# Antibody variants against the CapF C-terminal domain-containing protein

The target is the bacterial capsular polysaccharide assembling protein CapF C-terminal domain-containing protein.

Target sequence: MRGNKPMKSVVEWISPKQDERGSVWEPLSAERLQDQRNVHIVMTEPGKIRGNHFHREGVETIAVYGPALVRIREGESIADIVIPDGRVLRLIIPPGVSHAIKNTGVRPNLLVAFNTTRHDPQVPDTVRDILLRD

Starting antibody Fv, numbered sequentially along each chain: VH: QVQLVQSGAEVKKPGASVKVSCKASGYNFTAYLINWMRQAPGQGLEWMGWIDPKNGKTTYADKFQGRVTFTLDTSISTAYMELSRLRSDDTAVYYCARLPGKKPLIITNRKIWGQGTLVTVSS VL: DVVMTQSPLSLPVTLGQPASISCRSSQSLLSKRQPPYLHWYLQKPGQSPQLLIYLVSIRLSGVPDRFSGSGSGTDFTLKISRVEAEDVGVYYCMQTQHEPYTFGQGTKLEIK

In silico complex, binder last:
Amino acid sequence: MRGNKPMKSVVEWISPKQDERGSVWEPLSAERLQDQRNVHIVMTEPGKIRGNHFHREGVETIAVYGPALVRIREGESIADIVIPDGRVLRLIIPPGVSHAIKNTGVRPNLLVAFNTTRHDPQVPDTVRDILLRD
Amino acid sequence: QVQLVQSGAEVKKPGASVKVSCKASGYNFTAYLINWMRQAPGQGLEWMGWIDPKNGKTTYADKFQGRVTFTLDTSISTAYMELSRLRSDDTAVYYCARLPGKKPLIITNRKIWGQGTLVTVSS
Amino acid sequence: DVVMTQSPLSLPVTLGQPASISCRSSQSLLSKRQPPYLHWYLQKPGQSPQLLIYLVSIRLSGVPDRFSGSGSGTDFTLKISRVEAEDVGVYYCMQTQHEPYTFGQGTKLEIK
Repeated sequence: MRGNKPMKSVVEWISPKQDERGSVWEPLSAERLQDQRNVHIVMTEPGKIRGNHFHREGVETIAVYGPALVRIREGESIADIVIPDGRVLRLIIPPGVSHAIKNTGVRPNLLVAFNTTRHDPQVPDTVRDILLRD
Repeated sequence: QVQLVQSGAEVKKPGASVKVSCKASGYNFTAYLINWMRQAPGQGLEWMGWIDPKNGKTTYADKFQGRVTFTLDTSISTAYMELSRLRSDDTAVYYCARLPGKKPLIITNRKIWGQGTLVTVSS
Repeated sequence: DVVMTQSPLSLPVTLGQPASISCRSSQSLLSKRQPPYLHWYLQKPGQSPQLLIYLVSIRLSGVPDRFSGSGSGTDFTLKISRVEAEDVGVYYCMQTQHEPYTFGQGTKLEIK
């Protein structure tokens, strides 16, 4: 239902459960799974940047394991979200909000992305908008 | 828009106390630490400590421990810094700010420092 | 305490020429898993400090591309590729890796 799309980005913090084997965290709440049409797992090398775009139609939810930096543009406003090591940002990104994600750590990191639209290579849902440069 | 607006300049005598306010607007006050710094005339910047508006926890730099108190009024999104037993070398501009730190941080503009409050301590 | 030492303390520069400011920490700011919490501020005459660069090299939005930051460990550098009149003021490095947070002494940049 399009009337339920968020108008502003929603910032949520996940603290992974830790033990001697590592960590466990949920990138998306169970009640939101029904709306998702696409999932990507993205590995990013240190210092490298993903995104630099906005979606025309879809709501994107990303879960980013720190250390990382996310830059978003909502209209004329730009915000940086700094994700420390050991924390996970869940960011719900409405259509028209440009976003870029930088791995600020020294190891490859992981990002999980969910989208409410299906992938259609003939009708791309993304528009380039550079927020972060090397 | 995100702002930190401080109270006006103060003139105090040695031995008195001063209380500087810092009113936040345009963001979730309880989500970010408020740091306090000062700058003596013609000198550099000195960090005094922080307060966490979520839970009221404070950290004071050792130099100010015992003389400085950070408090909050969350109903009006305001932080306070009180410095007691003032000396002439406490004359400075006092700033509140959000600083880049290890805790989660959202940076929305370049000017996340208050405008500063001059406190003059003279006999 | 981590002592931050800037050089030079006074930096006269001809308009359009490059400028470079060094910041050294008395303790390593290295971390195994994240960048150093080392930041650069500009305090223009009569104003409060404003953030330019954080986490060594991340320019805040709205900061011109002529500003760049680099370094690791104990040695950090702020560069301005072409100085403009609006760049006048005092530049501070600051670390938030270890408490207490500490600033360099400042570098006063002036147009000669």

All structures and outcomes here come from computation, and no affinity has been measured.

## Light-chain CDR-L1, CDR-L2 and nearby framework

Light-chain p.Arg33Asp, in CDR-L1, is predicted to be neutral. The arginine forms a salt bridge with target Asp85 but sits near target Arg107. Aspartate reverses this, pairing with Arg107 while approaching Asp85. Each charge meets both attraction and repulsion, which may explain the tie. The starting Fv remains the parent sequence, on which each swap is made until a design improves on it.

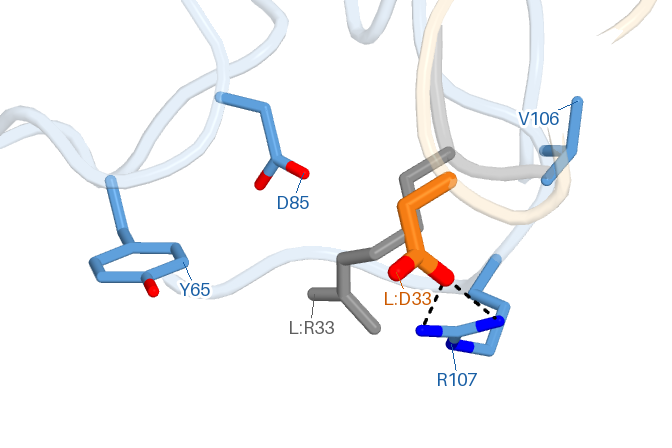
Light-chain p.Arg33Asp near target Asp85 and Arg107, with the old side chain gray, the new one orange and target residues blue. These views use one predicted model apiece and draw its polar contacts as dashes; a bond that most other predictions lack is treated as absent in the text.

Predicted affinity holds steady with light-chain p.Tyr54His, in the framework. Tyrosine lies against target Leu69, Asp80 and Val82 and hydrogen-bonds to Asp80. Histidine gives up the packing but keeps the bond, while light-chain Pro35 gains contact with target Pro67. A smaller hydrogen-bonding ring seems sufficient.

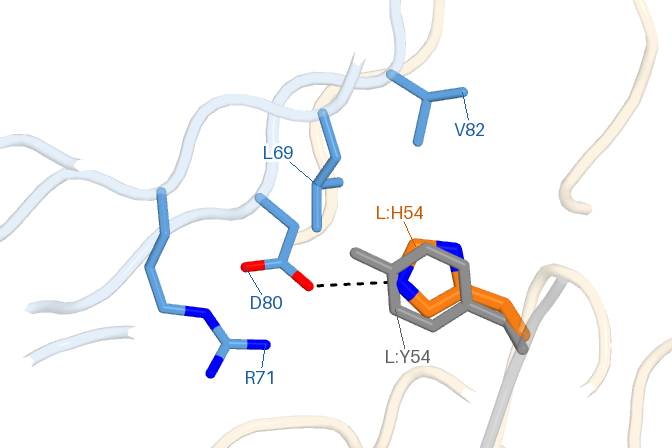
Light-chain p.Tyr54His with target Leu69, Arg71, Asp80 and Val82.

With light-chain p.Ile58Gly, in CDR-L2, predicted affinity decreases sharply. Isoleucine rests on target Leu69, whereas the glycine design cannot be placed reliably on the target. Losing that hydrophobic contact and loosening the backbone are both plausible causes.

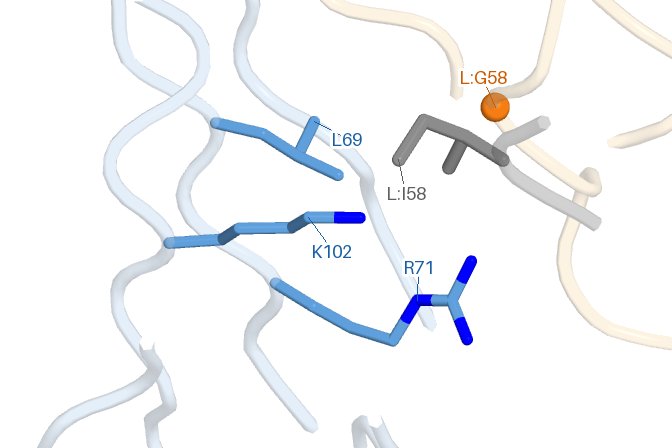
Light-chain p.Ile58Gly with target Leu69, Arg71 and Lys102.

Back in CDR-L1, light-chain p.Arg33Tyr leaves predicted affinity about the same. The salt bridge to target Asp85 goes, as does the like-charge approach to target Arg107. Tyrosine instead leans on Arg107 and makes a backbone hydrogen bond with target Val106, apparently an even trade.

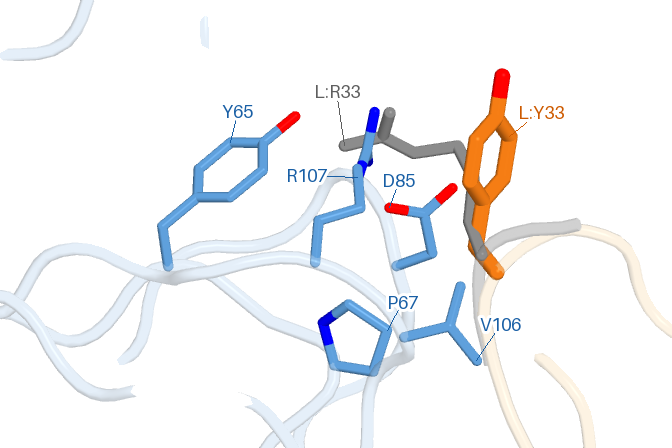
Light-chain p.Arg33Tyr beside target Asp85, Val106 and Arg107.

The CDR-L2 swap light-chain p.Ser61Glu is predicted to be neutral. Glutamate keeps serine's contact with target Ile78 and adds a salt bridge to target Arg71, but light-chain Tyr54 stops packing against target Asp80. That loss, or the cost of desolvating the charges, may cancel the gain.

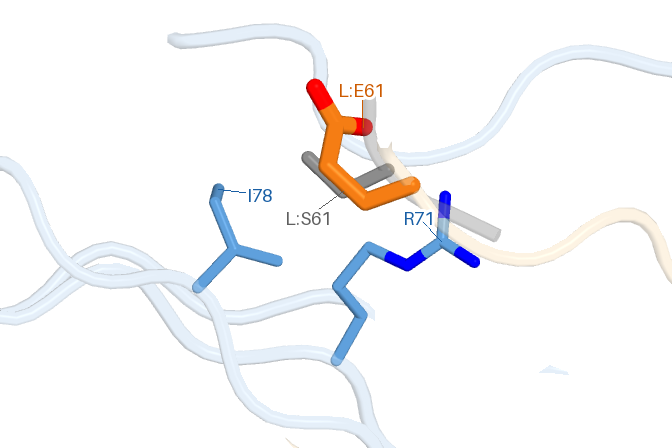
Light-chain p.Ser61Glu with target Arg71 and Ile78.

Light-chain p.Tyr54Lys is predicted to be strongly deleterious. Lysine might seem a natural partner for target Asp80, yet with tyrosine's packing and hydrogen bond removed, no dependable binding arrangement emerges. Since histidine is tolerated, this framework position probably needs a rigid ring more than a complementary charge.

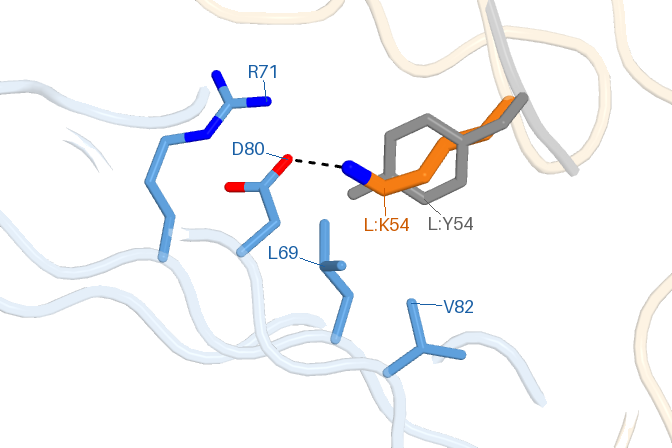
Light-chain p.Tyr54Lys near target Leu69, Arg71, Asp80 and Val82.

## CDR-H3 and the light-chain loops

Heavy-chain p.Lys102Tyr, in CDR-H3, makes little difference to predicted affinity. Both side chains only graze target Pro84, so the position appears peripheral.

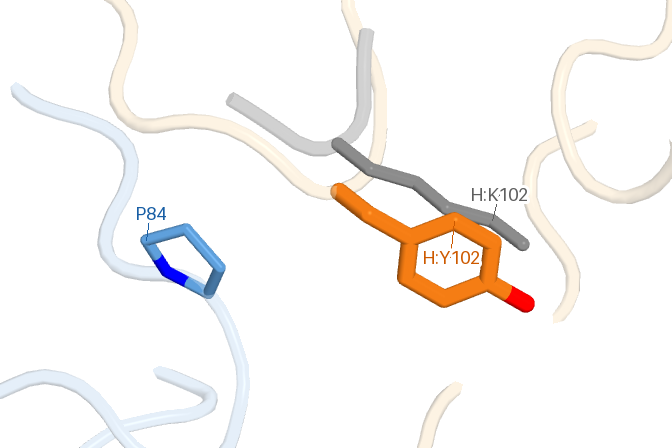
Heavy-chain p.Lys102Tyr beside target Pro84.

For light-chain p.Ile58Trp, predicted affinity decreases steeply. Isoleucine's fit against target Leu69 gives way to a complex too uncertain to interpret. The indole may simply be too large. Taken with glycine, this suggests that the site needs a hydrophobic side chain of moderate size.

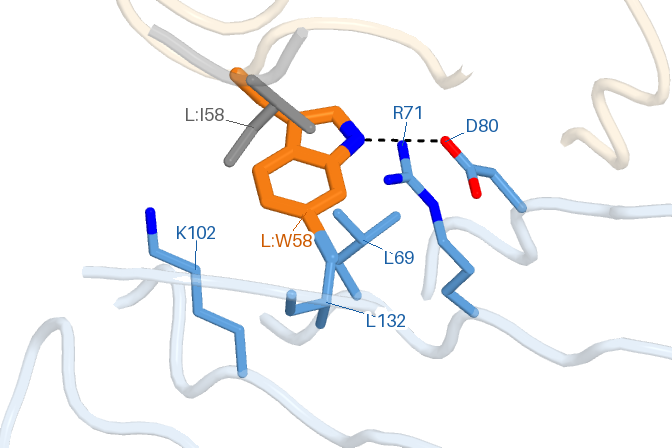
Light-chain p.Ile58Trp among target Leu69, Arg71, Asp80, Lys102 and Leu132.

In CDR-L1, light-chain p.Tyr37Trp is predicted to be neutral. Tyrosine just brushes target Pro84, while tryptophan settles against target Val82. The added contact brings no evident benefit, and the parent sequence is still the starting Fv.

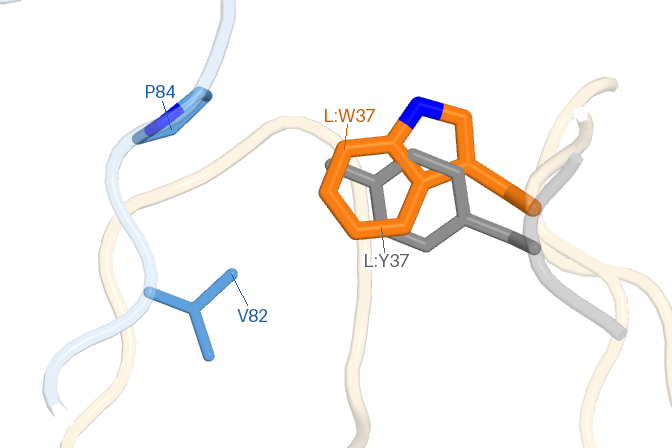
Light-chain p.Tyr37Trp with target Val82 and Pro84.

With heavy-chain p.Leu105Val, in CDR-H3, predicted affinity increases. Both residues make a backbone-to-backbone hydrogen bond with Val82 in a target strand, but valine also packs against that residue. Its β-branched side chain favors an extended backbone, which may support the strand-like pairing as well. This design becomes the parent sequence.

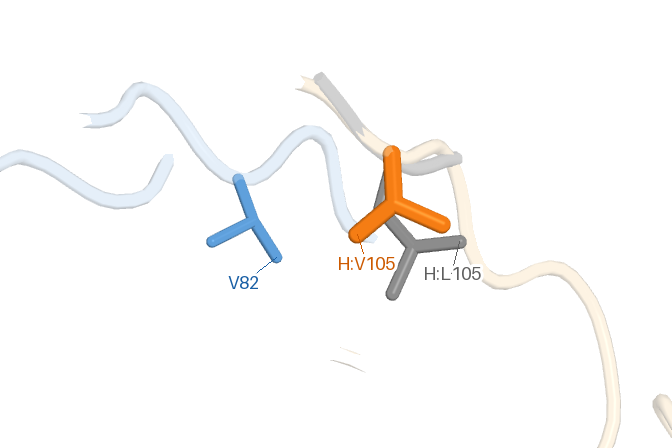
Heavy-chain p.Leu105Val beside target Val82.

## The loops around target Val82 to Asp85

Light-chain p.Gln34Ser, in CDR-L1, is predicted to be beneficial. Glutamine presses against target Pro67, whereas serine only skims target Pro67, Asp85 and Val106. The contacts alone do not explain the gain, though a small polar residue may let the loop settle more comfortably. The swap joins heavy-chain Val105 in the parent sequence.

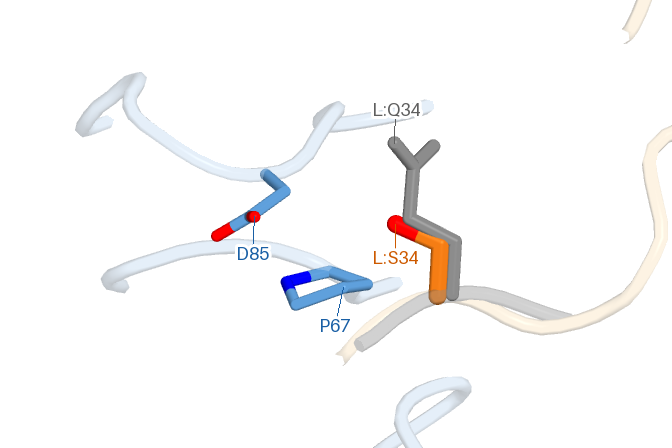
Light-chain p.Gln34Ser with target Pro67 and Asp85.

Heavy-chain p.Pro104Asp brings a large decrease in predicted affinity. This CDR-H3 proline nestles against target Trp13, Pro84 and Arg87, and aspartate holds no lasting contact, even with the arginine. Heavy-chain Ile106 also loses target Val11, and light-chain Pro35 loses target Pro67. New contacts from light-chain Leu55 to target Val82 and light-chain Ile58 to target Lys102 do not compensate. Proline likely supplies both a nonpolar surface and the loop's shape.

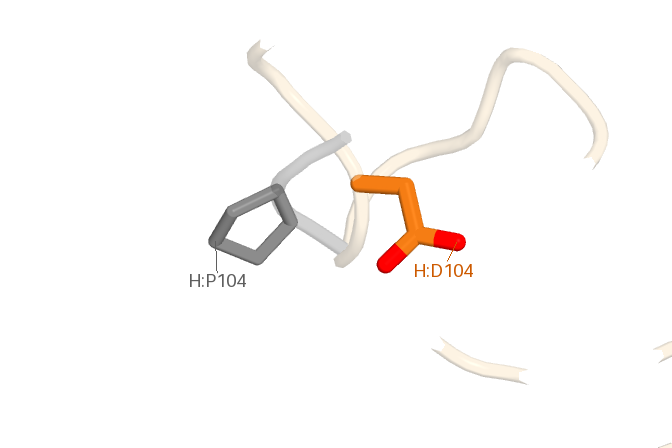
Heavy-chain p.Pro104Asp, with the old binder laid onto the new pose and no target residue close enough to draw.

Light-chain p.Ser34Tyr is predicted to be highly deleterious. Where serine makes only glancing contact, tyrosine lies against target Val82 and Pro84, and the antibody shifts. Light-chain Arg33 and Arg59 gain hydrogen bonds to the target backbone at Asp85 and Arg133, respectively, and light-chain Leu55 reaches target Val82. However, heavy-chain Pro104 loses target Pro84 and Arg87, and heavy-chain Ile106 loses target Ile81. The ring seems to compete with CDR-H3 for the same surface.

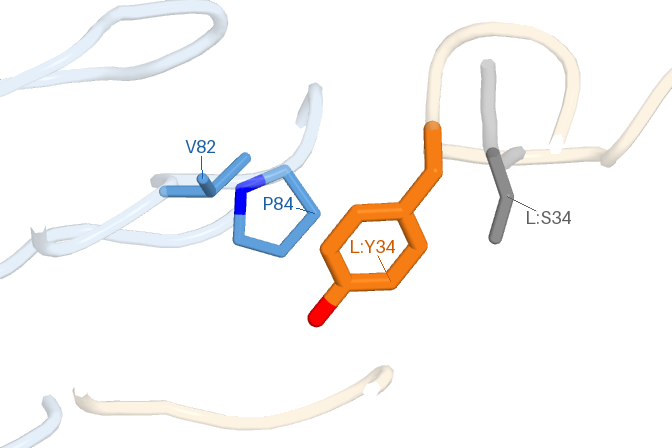
Light-chain p.Ser34Tyr near target Val82 and Pro84, with the old binder laid onto the new pose.

Predicted affinity is essentially unchanged by heavy-chain p.Gly101Asp. Neither residue at this CDR-H3 position engages the target consistently, which probably explains the tolerance. The parent sequence keeps glycine.

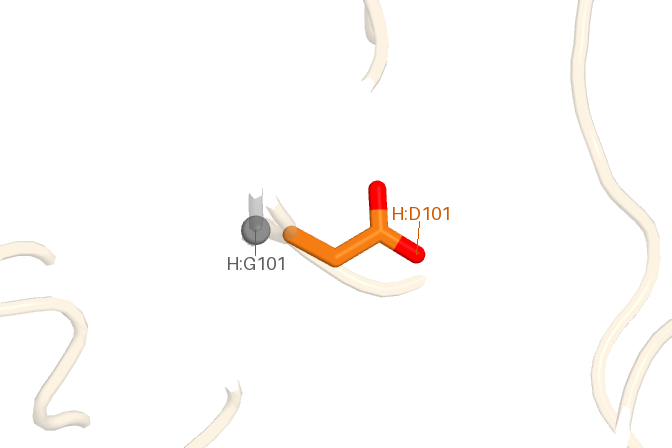
Heavy-chain p.Gly101Asp, with no target residue close enough to draw.

With light-chain p.Ser34Leu, predicted affinity decreases markedly. Leucine replaces serine's light touch with packing against target Pro84, while light-chain Arg33 and Pro35 lose their packing against target Asp85 and Thr104, respectively. As with tyrosine, a bulky hydrophobic group appears to make its own contact at the expense of others.

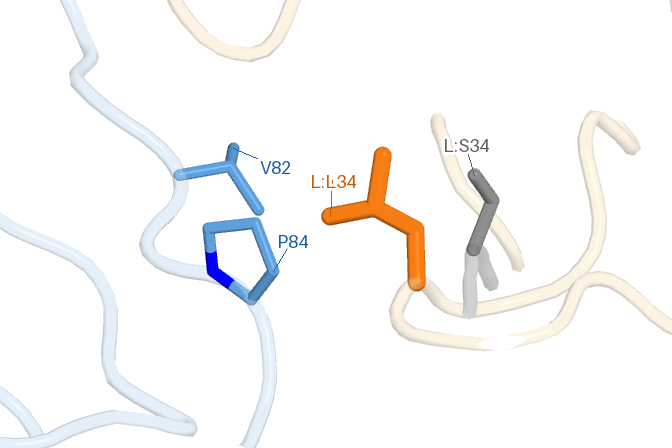
Light-chain p.Ser34Leu near target Val82 and Pro84, with the old binder superposed on the new pose.

Heavy-chain p.Pro100Ile, in CDR-H3, increases predicted affinity. Proline has no stable contact with the target, and isoleucine only just reaches target Val82. So faint a contact hardly explains the result, and releasing proline's backbone constraint may matter more. The swap is carried forward.

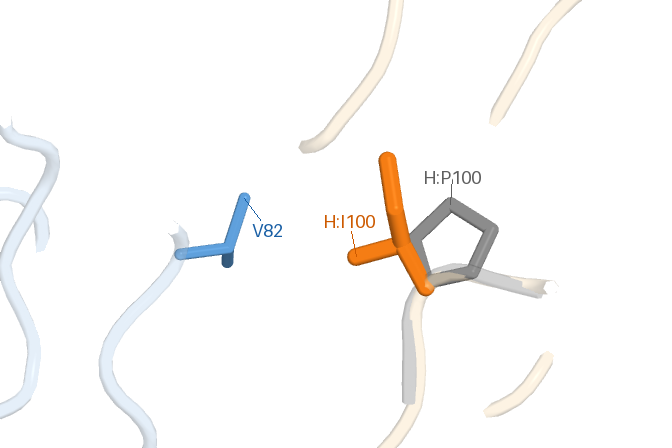
Heavy-chain p.Pro100Ile beside target Val82.

## The whole interface

The best design combines heavy-chain p.Pro100Ile + p.Leu105Val with light-chain p.Gln34Ser. Its predicted affinity is far higher than that of the starting Fv, and its interface is modelled with confidence.

Final sequence: VH: QVQLVQSGAEVKKPGASVKVSCKASGYNFTAYLINWMRQAPGQGLEWMGWIDPKNGKTTYADKFQGRVTFTLDTSISTAYMELSRLRSDDTAVYYCARLIGKKPVIITNRKIWGQGTLVTVSS VL: DVVMTQSPLSLPVTLGQPASISCRSSQSLLSKRSPPYLHWYLQKPGQSPQLLIYLVSIRLSGVPDRFSGSGSGTDFTLKISRVEAEDVGVYYCMQTQHEPYTFGQGTKLEIK

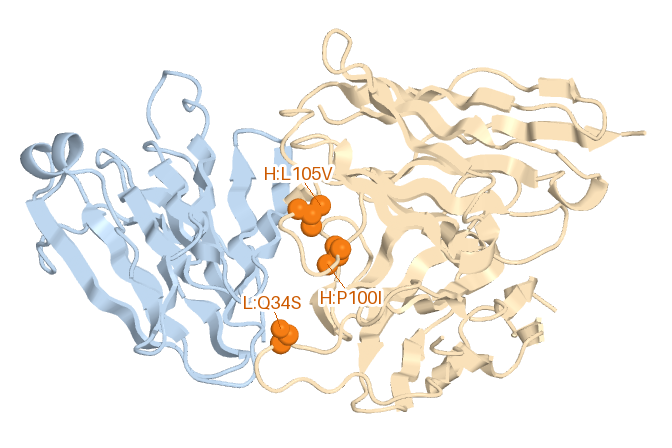
The final complex, with the target pale blue, the binder pale orange and side chains that differ from the start as orange spheres.

The predictions favor a CDR-H3 that pairs with the target strand, with heavy-chain Val105 and Ile107 bonding to the backbone of target Val82 and Asp80. Nonpolar side chains support this pairing: valine at heavy-chain 105, proline at 104 against target Trp13, Pro84 and Arg87, and isoleucine at 106 against target Val11 and Ile81. Isoleucine is preferred to proline at heavy-chain 100. The final model also has heavy-chain Tyr32 hydrogen-bonding to target Trp13 and heavy-chain Thr108 touching target Ala79, though no swap tests either.

On the light chain, the predictions favor a hydrogen-bonding ring at 54 facing target Asp80, a medium-sized hydrophobic residue at 58 against target Leu69, and a small polar residue at 34. Light-chain 33, 37 and 61 and heavy-chain 101 and 102 tolerate the swaps tried, without predicted gain. The choices to avoid are lysine at light-chain 54, very small or very large residues at light-chain 58, hydrophobic bulk at light-chain 34, and aspartate in place of heavy-chain Pro104.